# Side-chain swaps in a nanobody designed against an Lreu_0056 family protein

The target was an Lreu_0056 family protein from Limosilactobacillus.

Target sequence: MQETSQKSRLRLTDQQLSILVGLAMDPKWLTEQLNSNQLVYGVIKPSDTVPKGIGENESFLIAAGERQRIIYFSVNEDQTVEIKDSQNNQIRRKKEVTVKQLVRRFYQTSKQQQQVNELVSELRTE

Starting nanobody, numbered sequentially along its chain: QVQLQESGGGLVQAGGSLRLSCAASGNLSRIISMGWYRQAPGKEREFVASISLNGRTKYADSVKGRFTISRDNAKNTVYLQMNSLKPEDTAVYYCAVLKVSGDDSGELYRYWGQGTQVTVSS

Structure prediction before any mutation:
């Protein structure tokens, strides 16, 4: 497994990237929501109500049940990932990482990829 | 830090049944799934079946309809009911647990049992 720091085209699905974001931001929360079948991936639409600072076409992870927590993220052309962790409709924490950093940390080896894809299979969409 | 104890393997004639059990102990926080893999002599370990903590099951195509995975939530035990066994099912069967590390690193680990031999004679 070679990492994607050069012109390599390791293509992550949106769902794969969302799991990597979740692992980076709050792995305990991620696990809890996956195990309760509450974790949902989606993309913000123009008709959605969002906290100040969240725009259209940002991706999100949300706990569908008793959730007051949403992790929003977007990928820029330079492969930076802007992450905005919201609770009670307010952004509480922001973080910027790169896709390369997420891949190196969580998605570098075949074993890591297989394990992350198991988590992806538990993710709900919409 | 997760210990897995398999039981229930043995010798059985083709067409017969066996039930494997795997009891998990140790640090059981943040488990995503429990399951079974198998390895025949000279072959790589292959996936057989898994059950997530939310109850979703998955099976390898070669065992669908013949094997059933289940879990006893109270006992942290996963079972593999194997029916209509074939000589091709002969292998060492390993229990496995996938979990997220408890130290907030977000690392994923798969833990393995020692394996139990299943031999299906024709």
């Amino acid at each position: 497994m070679q990492e994607t720091s050069q012109k390599s085209r390791l293509r992550l699905t949106d769902q794969q990237l969302s799991i990597l974001v979740g692992l980076a931001m709050d792995p305990k929360w991620l696990t809890e929501q996956l195990n309760s079948n509450q974790l949902v991936y989606g993309v913000i639409k123009p008709s959605d109500t969002v906290p100040k600072g969240i725009g259209e076409n940002e991706s999100f992870l949300i706990a569908a049940g008793e959730r007051q927590r949403i992790i929003y993220f977007s990928v820029n052309e330079d492969q930076t990932v802007e992450i905005k962790d919201s609770q009670n409709n307010q952004i509480r924490r922001k973080k910027e990482v790169t896709v390369k950093q997420l891949v190196r940390r969580f998605y570098q080896t075949s074993k890591q990829q297989q394990q992350v894809n198991e988590l992806v299979s538990e993710l709900r969409t919409e | 830090q997760v210990q897995l104890q398999e039981s229930g393997g043995g010798l059985v004639q083709a067409g017969g049944s066996l039930r494997l059990s795997c009891a998990a102990s140790g640090n059981l926080s943040r488990i995503i799934s429990m399951g079974w893999y198998r390895q025949a002599p000279g072959k790589e370990r292959e996936f057989v079946a898994s059950i997530s903590l939310n109850g979703r099951t998955k099976y390898a195509d070669s065992v669908k309809g013949r094997f059933t995975i289940s879990r006893d939530n109270a006992k942290n035990t996963v079972y593999l009911q194997m029916n209509s066994l074939k000589p091709e099912d002969t292998a060492v069967y390993y229990c496995a647990v996938l979990k997220v590390s408890g130290d907030d690193s977000g690392e994923l680990y798969r833990y393995w049992g020692q394996g139990t031999q299943v031999t299906v004679s024709s």

All structures and outcomes described here came from computational prediction, and none was measured.

## Ile31→Thr, Leu98→Lys and Leu108→Gln

The starting nanobody served as the first template, the best design so far. Its Ile31 backbone hydrogen-bonded to target Asn35, while in CDR3, Leu98 lay against target Gln115 and Glu118, and Leu108 against Gln115, Val116 and Leu119. With all three made polar, the variant was predicted to bind far more weakly and could not be placed reliably. Lost hydrophobic packing was a likely cause, though no single swap could be blamed.

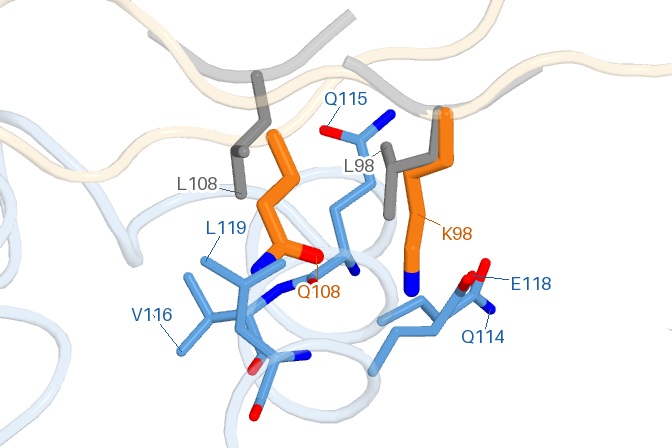
Leu108→Gln and Leu98→Lys overlaid on the template's pose, with old side chains gray, new ones orange and target residues, including Gln115, Glu118 and Leu119, blue. Here and below, any dashes link polar atoms that lie close in one sampled model; the text counts only contacts that most of the models share.

## Leu53→Ile

Leu53, in CDR2, rested against target Asn35. Exchanging it for its isomer was predicted to weaken binding greatly, and no dependable binding geometry emerged. Isoleucine branches closer to the backbone, which may have crowded the loop or spoiled its fit against Asn35.

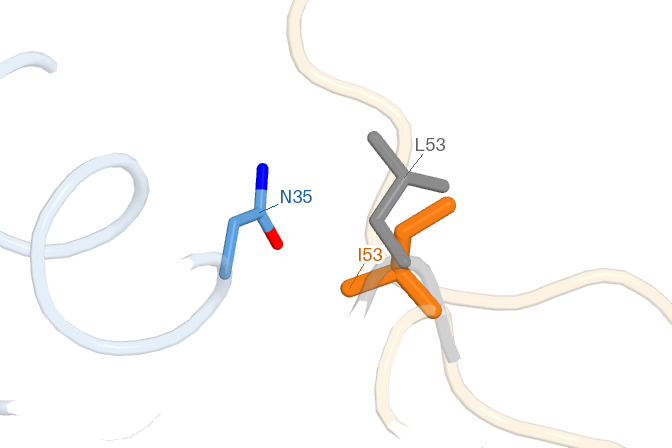
Leu53→Ile beside target Asn35.

## Gly106→Leu

Gly106 of CDR3 only grazed target Leu23, Pro27 and Phe106. Leucine here was predicted to be very harmful, leaving the arrangement of the complex uncertain. Although the neighbors were hydrophobic, there may have been no room for a side chain, or the loop may have needed glycine's backbone freedom.

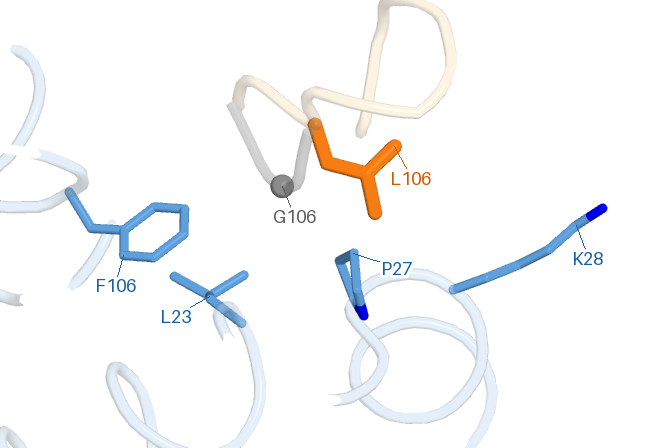
Gly106→Leu near target Leu23, Pro27, Lys28 and Phe106.

## Arg30→Asn and Gly106→Trp

This variant shortened Arg30, which leaned on target Lys28 and Thr31 from CDR1, and put tryptophan at the lightly contacting Gly106. It was predicted to bind much more weakly, with no trustworthy placement. The earlier leucine result pointed to the loss of glycine, although the swaps were not separated.

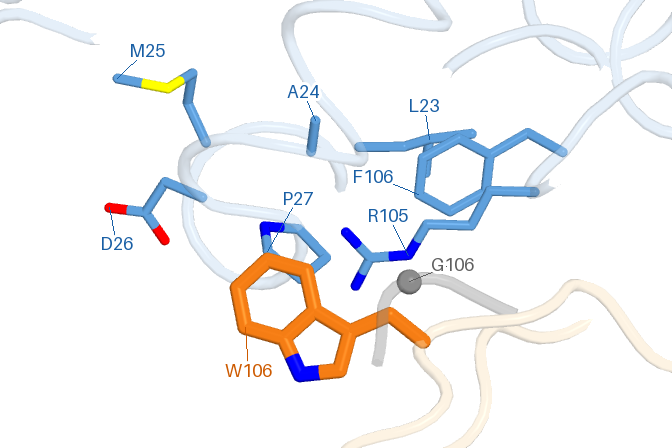
Gly106→Trp overlaid on the template's pose, near target Leu23, Pro27, Arg105 and Phe106.

## Leu98→Asn

The binder's Leu98, seated against target Gln115 and Glu118, was changed alone to asparagine. A large weakening of binding was predicted, and the new contacts could not be assigned with confidence. Glutamine and glutamate have nonpolar stems beneath their polar tips, and leucine probably covered these better than asparagine could.

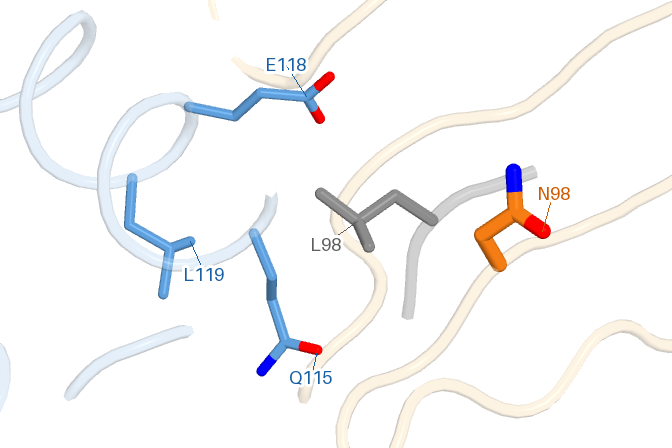
Leu98→Asn beside target Gln115, Glu118 and Leu119.

## Arg30→Asn and Leu53→Tyr

Arg30, next to target Lys28 and Thr31, again became asparagine, while Leu53, next to target Asn35, became tyrosine. The pair was predicted to strengthen binding, and this variant became the template.

Asn30 kept only a faint touch with its neighbors, whereas Tyr53 lay against Asn35. A flat ring can suit an amide, so tyrosine may have supplied the gain, but neither swap was isolated. The long arginine was evidently dispensable in this setting.

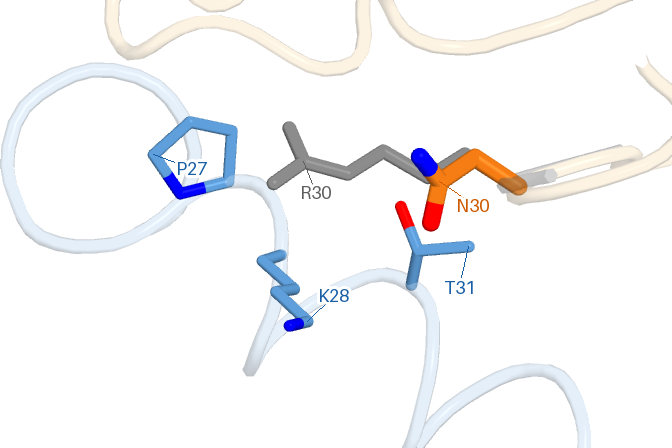
Arg30→Asn near target Pro27, Lys28 and Thr31.

## Leu108→Ile

The binder's Leu108 sat on a helical patch formed by target Gln115, Val116 and Leu119. With isoleucine there, the nanobody was predicted to bind more tightly, and the swap was carried forward. Ile108 touched the same residues, so the contacts did not explain the gain. A closer fit or a stiffer backbone was possible.

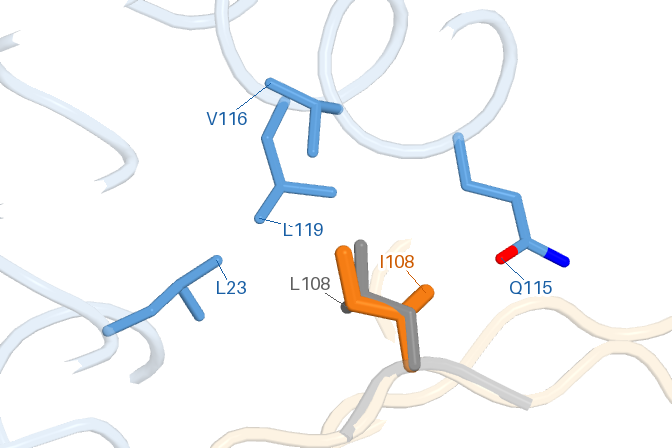
Leu108→Ile among target Leu23, Gln115, Val116 and Leu119.

## Lys58→Arg and Ile108→Leu

Lys58, which hydrogen-bonded to target Ser121, became arginine, and Ile108 reverted to leucine on its helical patch. Together the swaps were predicted to be harmful, and neither was kept. Arg58 merely skimmed target Glu118 and Ser121, Leu108 held the same partners, and the binder's Ser33 gained a hydrogen bond to Glu118. Undoing the preceding gain could have accounted for the decline, perhaps along with the lost bond to Ser121.

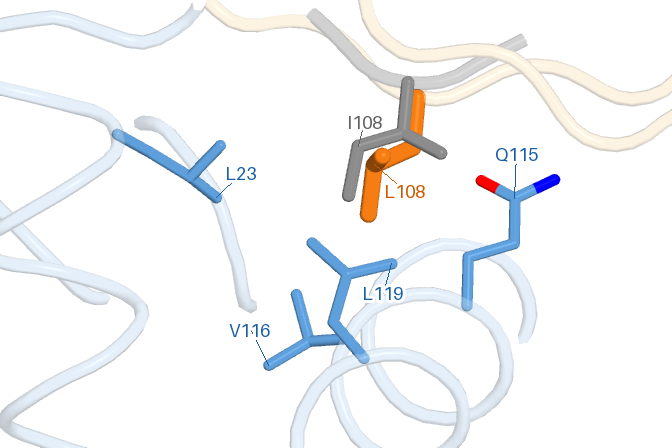
Ile108→Leu among target Leu23, Gln115, Val116 and Leu119.

## Asp103→Ala

Asp103 of CDR3 made only glancing contact with target Pro27. Trimming it to alanine was predicted to weaken binding. Ala103 was similarly peripheral, and in CDR2, Arg56 no longer pressed against target Glu122. The local contacts offered no explanation, though aspartate may have helped shape its loop.

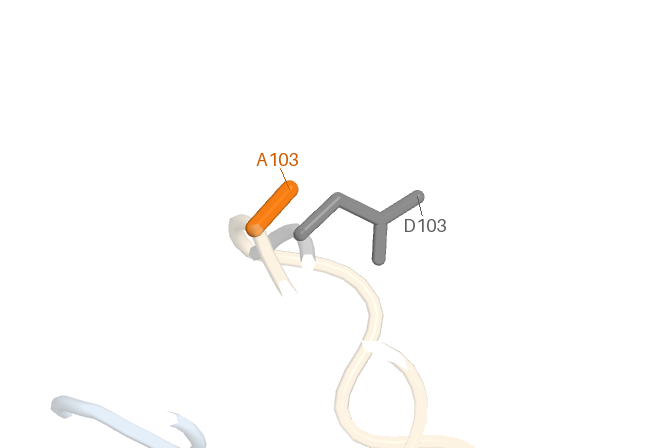
Asp103→Ala, with no target residue near enough to be drawn.

## Ser33→Arg, Ser52→Phe and Arg110→Asp

In the template, Ser33 and Ser52 scarcely reached target Glu118 and Glu122, respectively, while Arg110 formed a salt bridge with Glu118. Replacing all three was predicted to be helpful and gave the next template.

Arg33 took over the salt bridge to Glu118, Phe52 settled against Glu122, and Asp110 hydrogen-bonded to target Gln115, as did the backbone of Ile108. The binder's Asn54 traded a hydrogen bond to the backbone of target Leu34 for packing against Asn35. The swaps plausibly cooperated, with Arg33 freeing position 110 for another partner, but their separate shares were unknown.

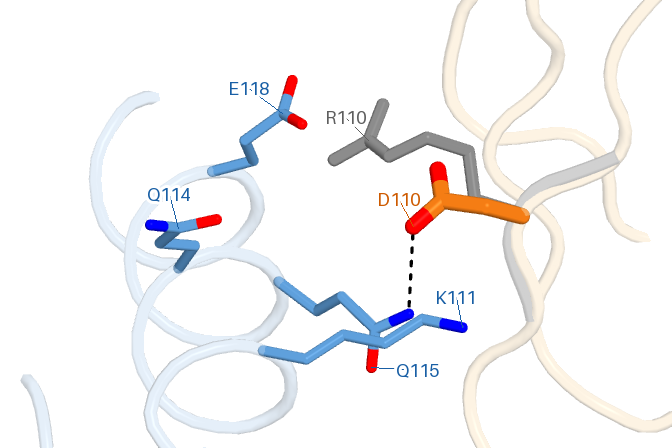
Arg110→Asp near target Lys111, Gln114, Gln115 and Glu118.

## Asp104→Asn and Asp110→Asn

Two CDR3 aspartates lost their charge: Asp104, at the fringe of target Pro27 and Arg105, and Asp110, hydrogen-bonded to target Gln115. The variant was predicted to bind more weakly. Asn104 gained a backbone hydrogen bond to Arg105, but neither Asn110 nor the Ile108 backbone bonded to Gln115. A carboxylate is a stronger acceptor than an amide, which may have mattered at 110, though an effect at 104 could not be excluded.

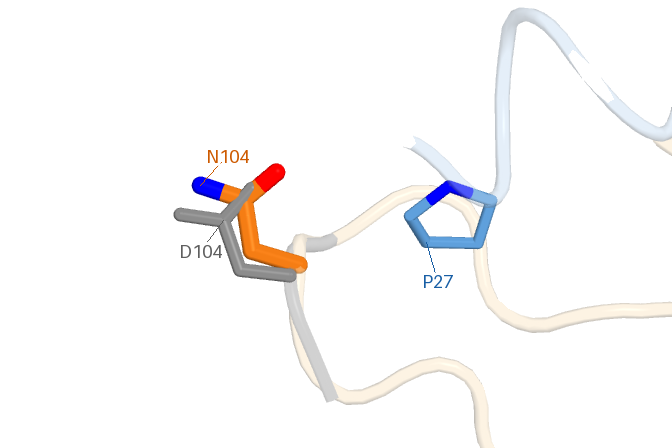
Asp104→Asn near target Pro27.

## Ile108→Leu and Tyr109→Glu

Ile108 covered target Gln115, Val116 and Leu119, while its neighbor Tyr109 just brushed Gln115. Leucine and glutamate in their places were predicted to be harmless but no improvement, so the template stood.

Both side chains kept those contacts. Hydrogen bonds from binder positions 108 and 110 to Gln115 disappeared, but Asp110 formed a salt bridge with target Lys111 and Val100 met target Leu23. These gains may have offset the cost of giving up isoleucine.

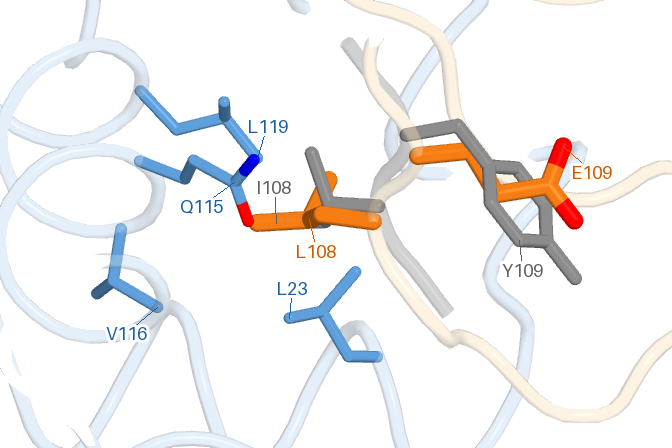
Ile108→Leu and Tyr109→Glu with target Leu23, Gln115, Val116 and Leu119.

## Gly106→Asn

Asparagine replaced the binder's Gly106, at the edge of target Leu23, Pro27 and Phe106. The swap was predicted to weaken binding severely. Yet Asn106 hydrogen-bonded to the Leu23 backbone and nestled against Pro27 and Phe106. Meanwhile the binder's Ile108 gained contact with Leu23 and lost its backbone bond to target Gln115. Accommodating a side chain probably displaced or strained CDR3, at a cost the added contacts did not repay.

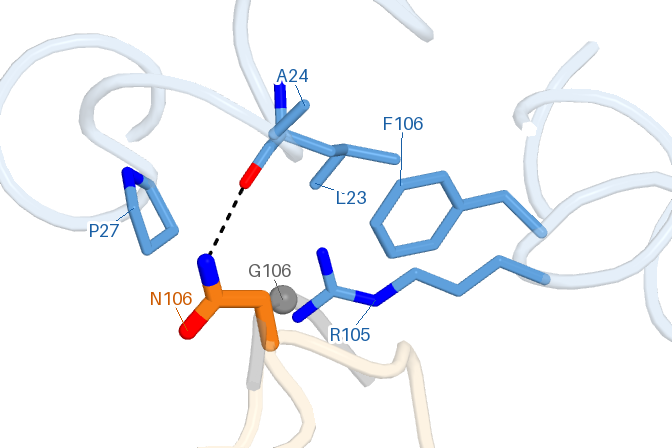
Gly106→Asn among target Leu23, Pro27, Arg105 and Phe106.

## Phe52→Thr

The binder's Phe52 lay against target Glu122. With threonine instead, the variant was predicted to bind far more weakly. Thr52 still reached Glu122, and Arg33 gained packing against target Glu118. However, Asn54 lost its contact with target Asn35 and its hydrogen bond to Glu122, and Arg56 lost its packing against Glu122. The ring seemed to support the surrounding CDR2 contacts in this template.

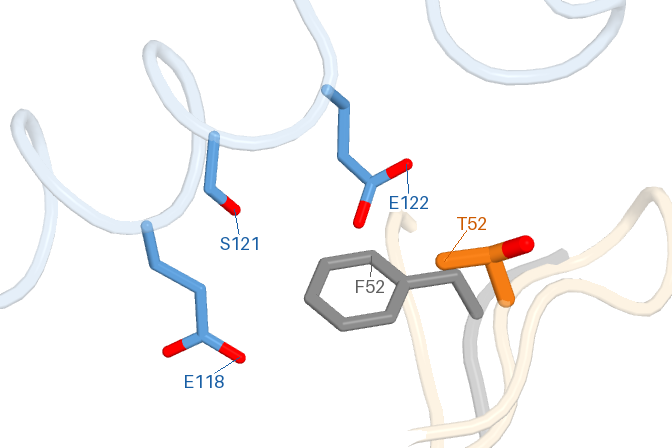
Phe52→Thr beside target Glu118, Ser121 and Glu122.

## Lys58→Arg and Tyr109→Glu

Lys58 now both hydrogen-bonded to target Ser121 and formed a salt bridge with Glu122, while Tyr109 hardly touched target Gln115. Swapping both was predicted to leave binding about the same, and the template was retained.

Arg58 kept only the salt bridge, and Glu109 stayed marginal. The binder's Ile108 and Asp110 lost their hydrogen bonds to Gln115, but Asp110 paired with target Lys111, and Val100 and Ile108 reached target Leu23. Gains and losses apparently balanced.

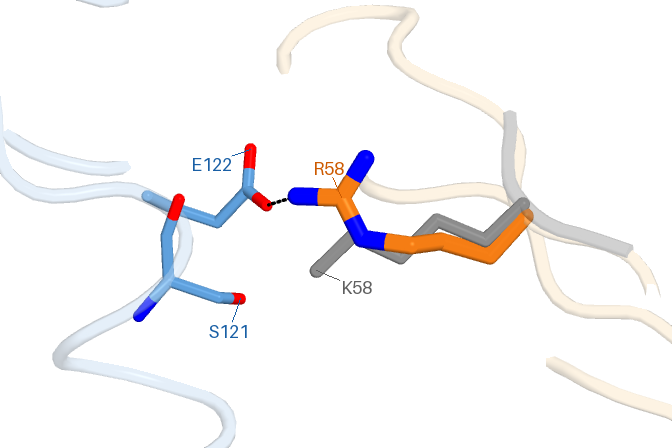
Lys58→Arg beside target Ser121 and Glu122.

## Phe52→Leu

Leucine took the place of the binder's Phe52 against target Glu122. This swap was predicted to be very harmful. Leu52 maintained the contact, but Arg56 no longer rested on Glu122, and the Ile108 backbone lost its bond to target Gln115. Taken with the threonine result, this suggested that the ring's size or flatness mattered more than hydrophobicity alone.

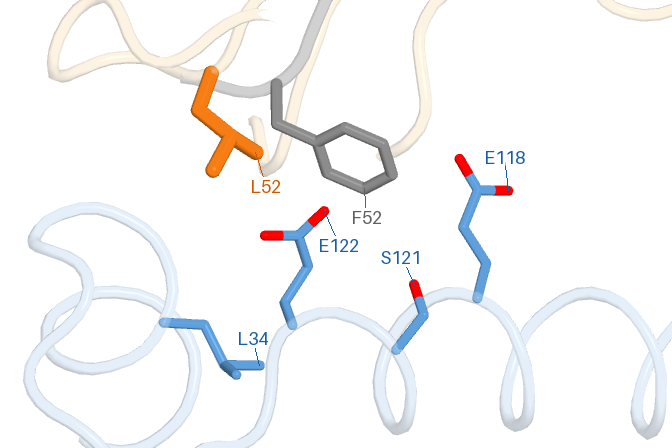
Phe52→Leu near target Leu34, Glu118, Ser121 and Glu122.

## Leu98→Ala and Ser105→Asp

The binder's Leu98 covered target Gln115 and Glu118, and the backbone of its Ser105 hydrogen-bonded to target Arg105. Much weaker binding was predicted for the double swap, and no reliable complex was obtained. Aspartate might in principle have paired with the arginine, but its effect could not be separated. Lost packing at 98 was the likelier cause, given the earlier asparagine variant there.

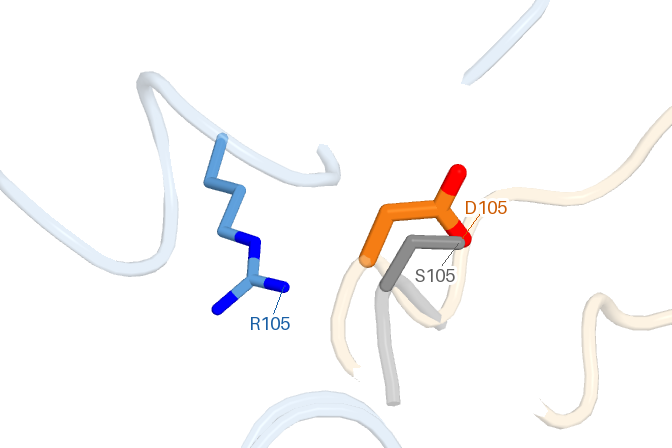
The binder's Ser105→Asp beside target Arg105.

## Ile32→Phe and Ile108→Met

Ile32 of CDR1 fitted against target Thr31, Leu34 and Leu119, and Ile108 against target Gln115, Val116 and Leu119. The variant carrying both swaps was predicted to bind much more weakly.

Phe32 added packing and a backbone hydrogen bond to target Asn35, and the binder's Phe52, Arg56 and Val100 also gained contacts. However, Met108 lost Val116 and the backbone bond to Gln115, while Asn54's hydrogen bond and Arg56's packing at target Glu122 disappeared. The larger ring may have shifted the interface, or flexible methionine may have fitted poorly.

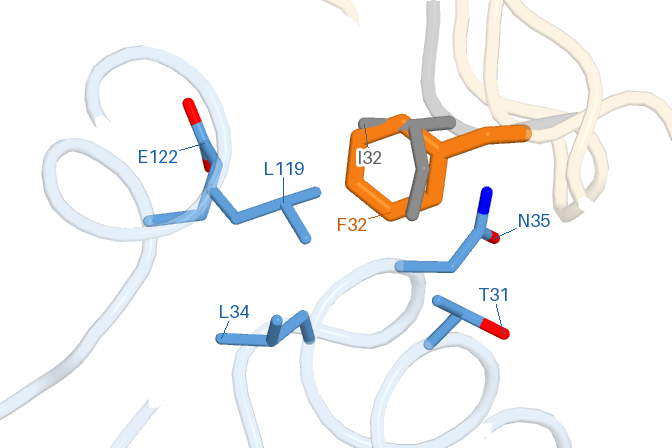
Ile32→Phe among target Thr31, Leu34, Asn35, Leu119 and Glu122.

## The resulting design

The best design carried Arg30→Asn, Ser33→Arg, Ser52→Phe, Leu53→Tyr, Leu108→Ile and Arg110→Asp. It was predicted to bind far more tightly than the starting nanobody, through a confidently modelled interface.

Its sequence: QVQLQESGGGLVQAGGSLRLSCAASGNLSNIIRMGWYRQAPGKEREFVASIFYNGRTKYADSVKGRFTISRDNAKNTVYLQMNSLKPEDTAVYYCAVLKVSGDDSGEIYDYWGQGTQVTVSS

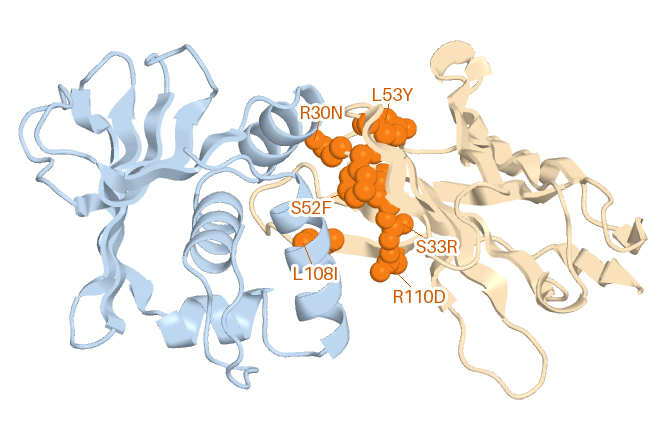
The whole final complex, with the target pale blue, the binder pale orange and side chains that differ from the start as orange spheres.

## What the predictions favored

Against the target helix running from Gln115 to Glu122, the predictions favored well-fitted nonpolar side chains: leucine at binder position 98, phenylalanine at 52 and isoleucine at 108, although leucine at 108 was tolerated alongside Glu109. Ile32 spanned target Leu119, Thr31 and Leu34, while Tyr53, Asn54 and the Ile31 backbone engaged target Asn35.

Around this packing, the favored design offered complementary polar groups. Arg33 met target Glu118, and Asn54, Arg56 and Lys58 converged on Glu122, with Lys58 also reaching Ser121. Asp110 and the Ile108 backbone bonded to target Gln115, and the Ser105 backbone to target Arg105. Several of these residues were changed only in combination, and Asn54 and Arg56 never were, so their individual worth remained uncertain.

The predictions argued against replacing the binder's Gly106, putting a small or polar residue at 98, removing the ring at 52, placing isoleucine at 53, or trimming Asp103 to alanine. Shape appeared to matter more than added contacts, and even residues that hardly met the target could be costly to change.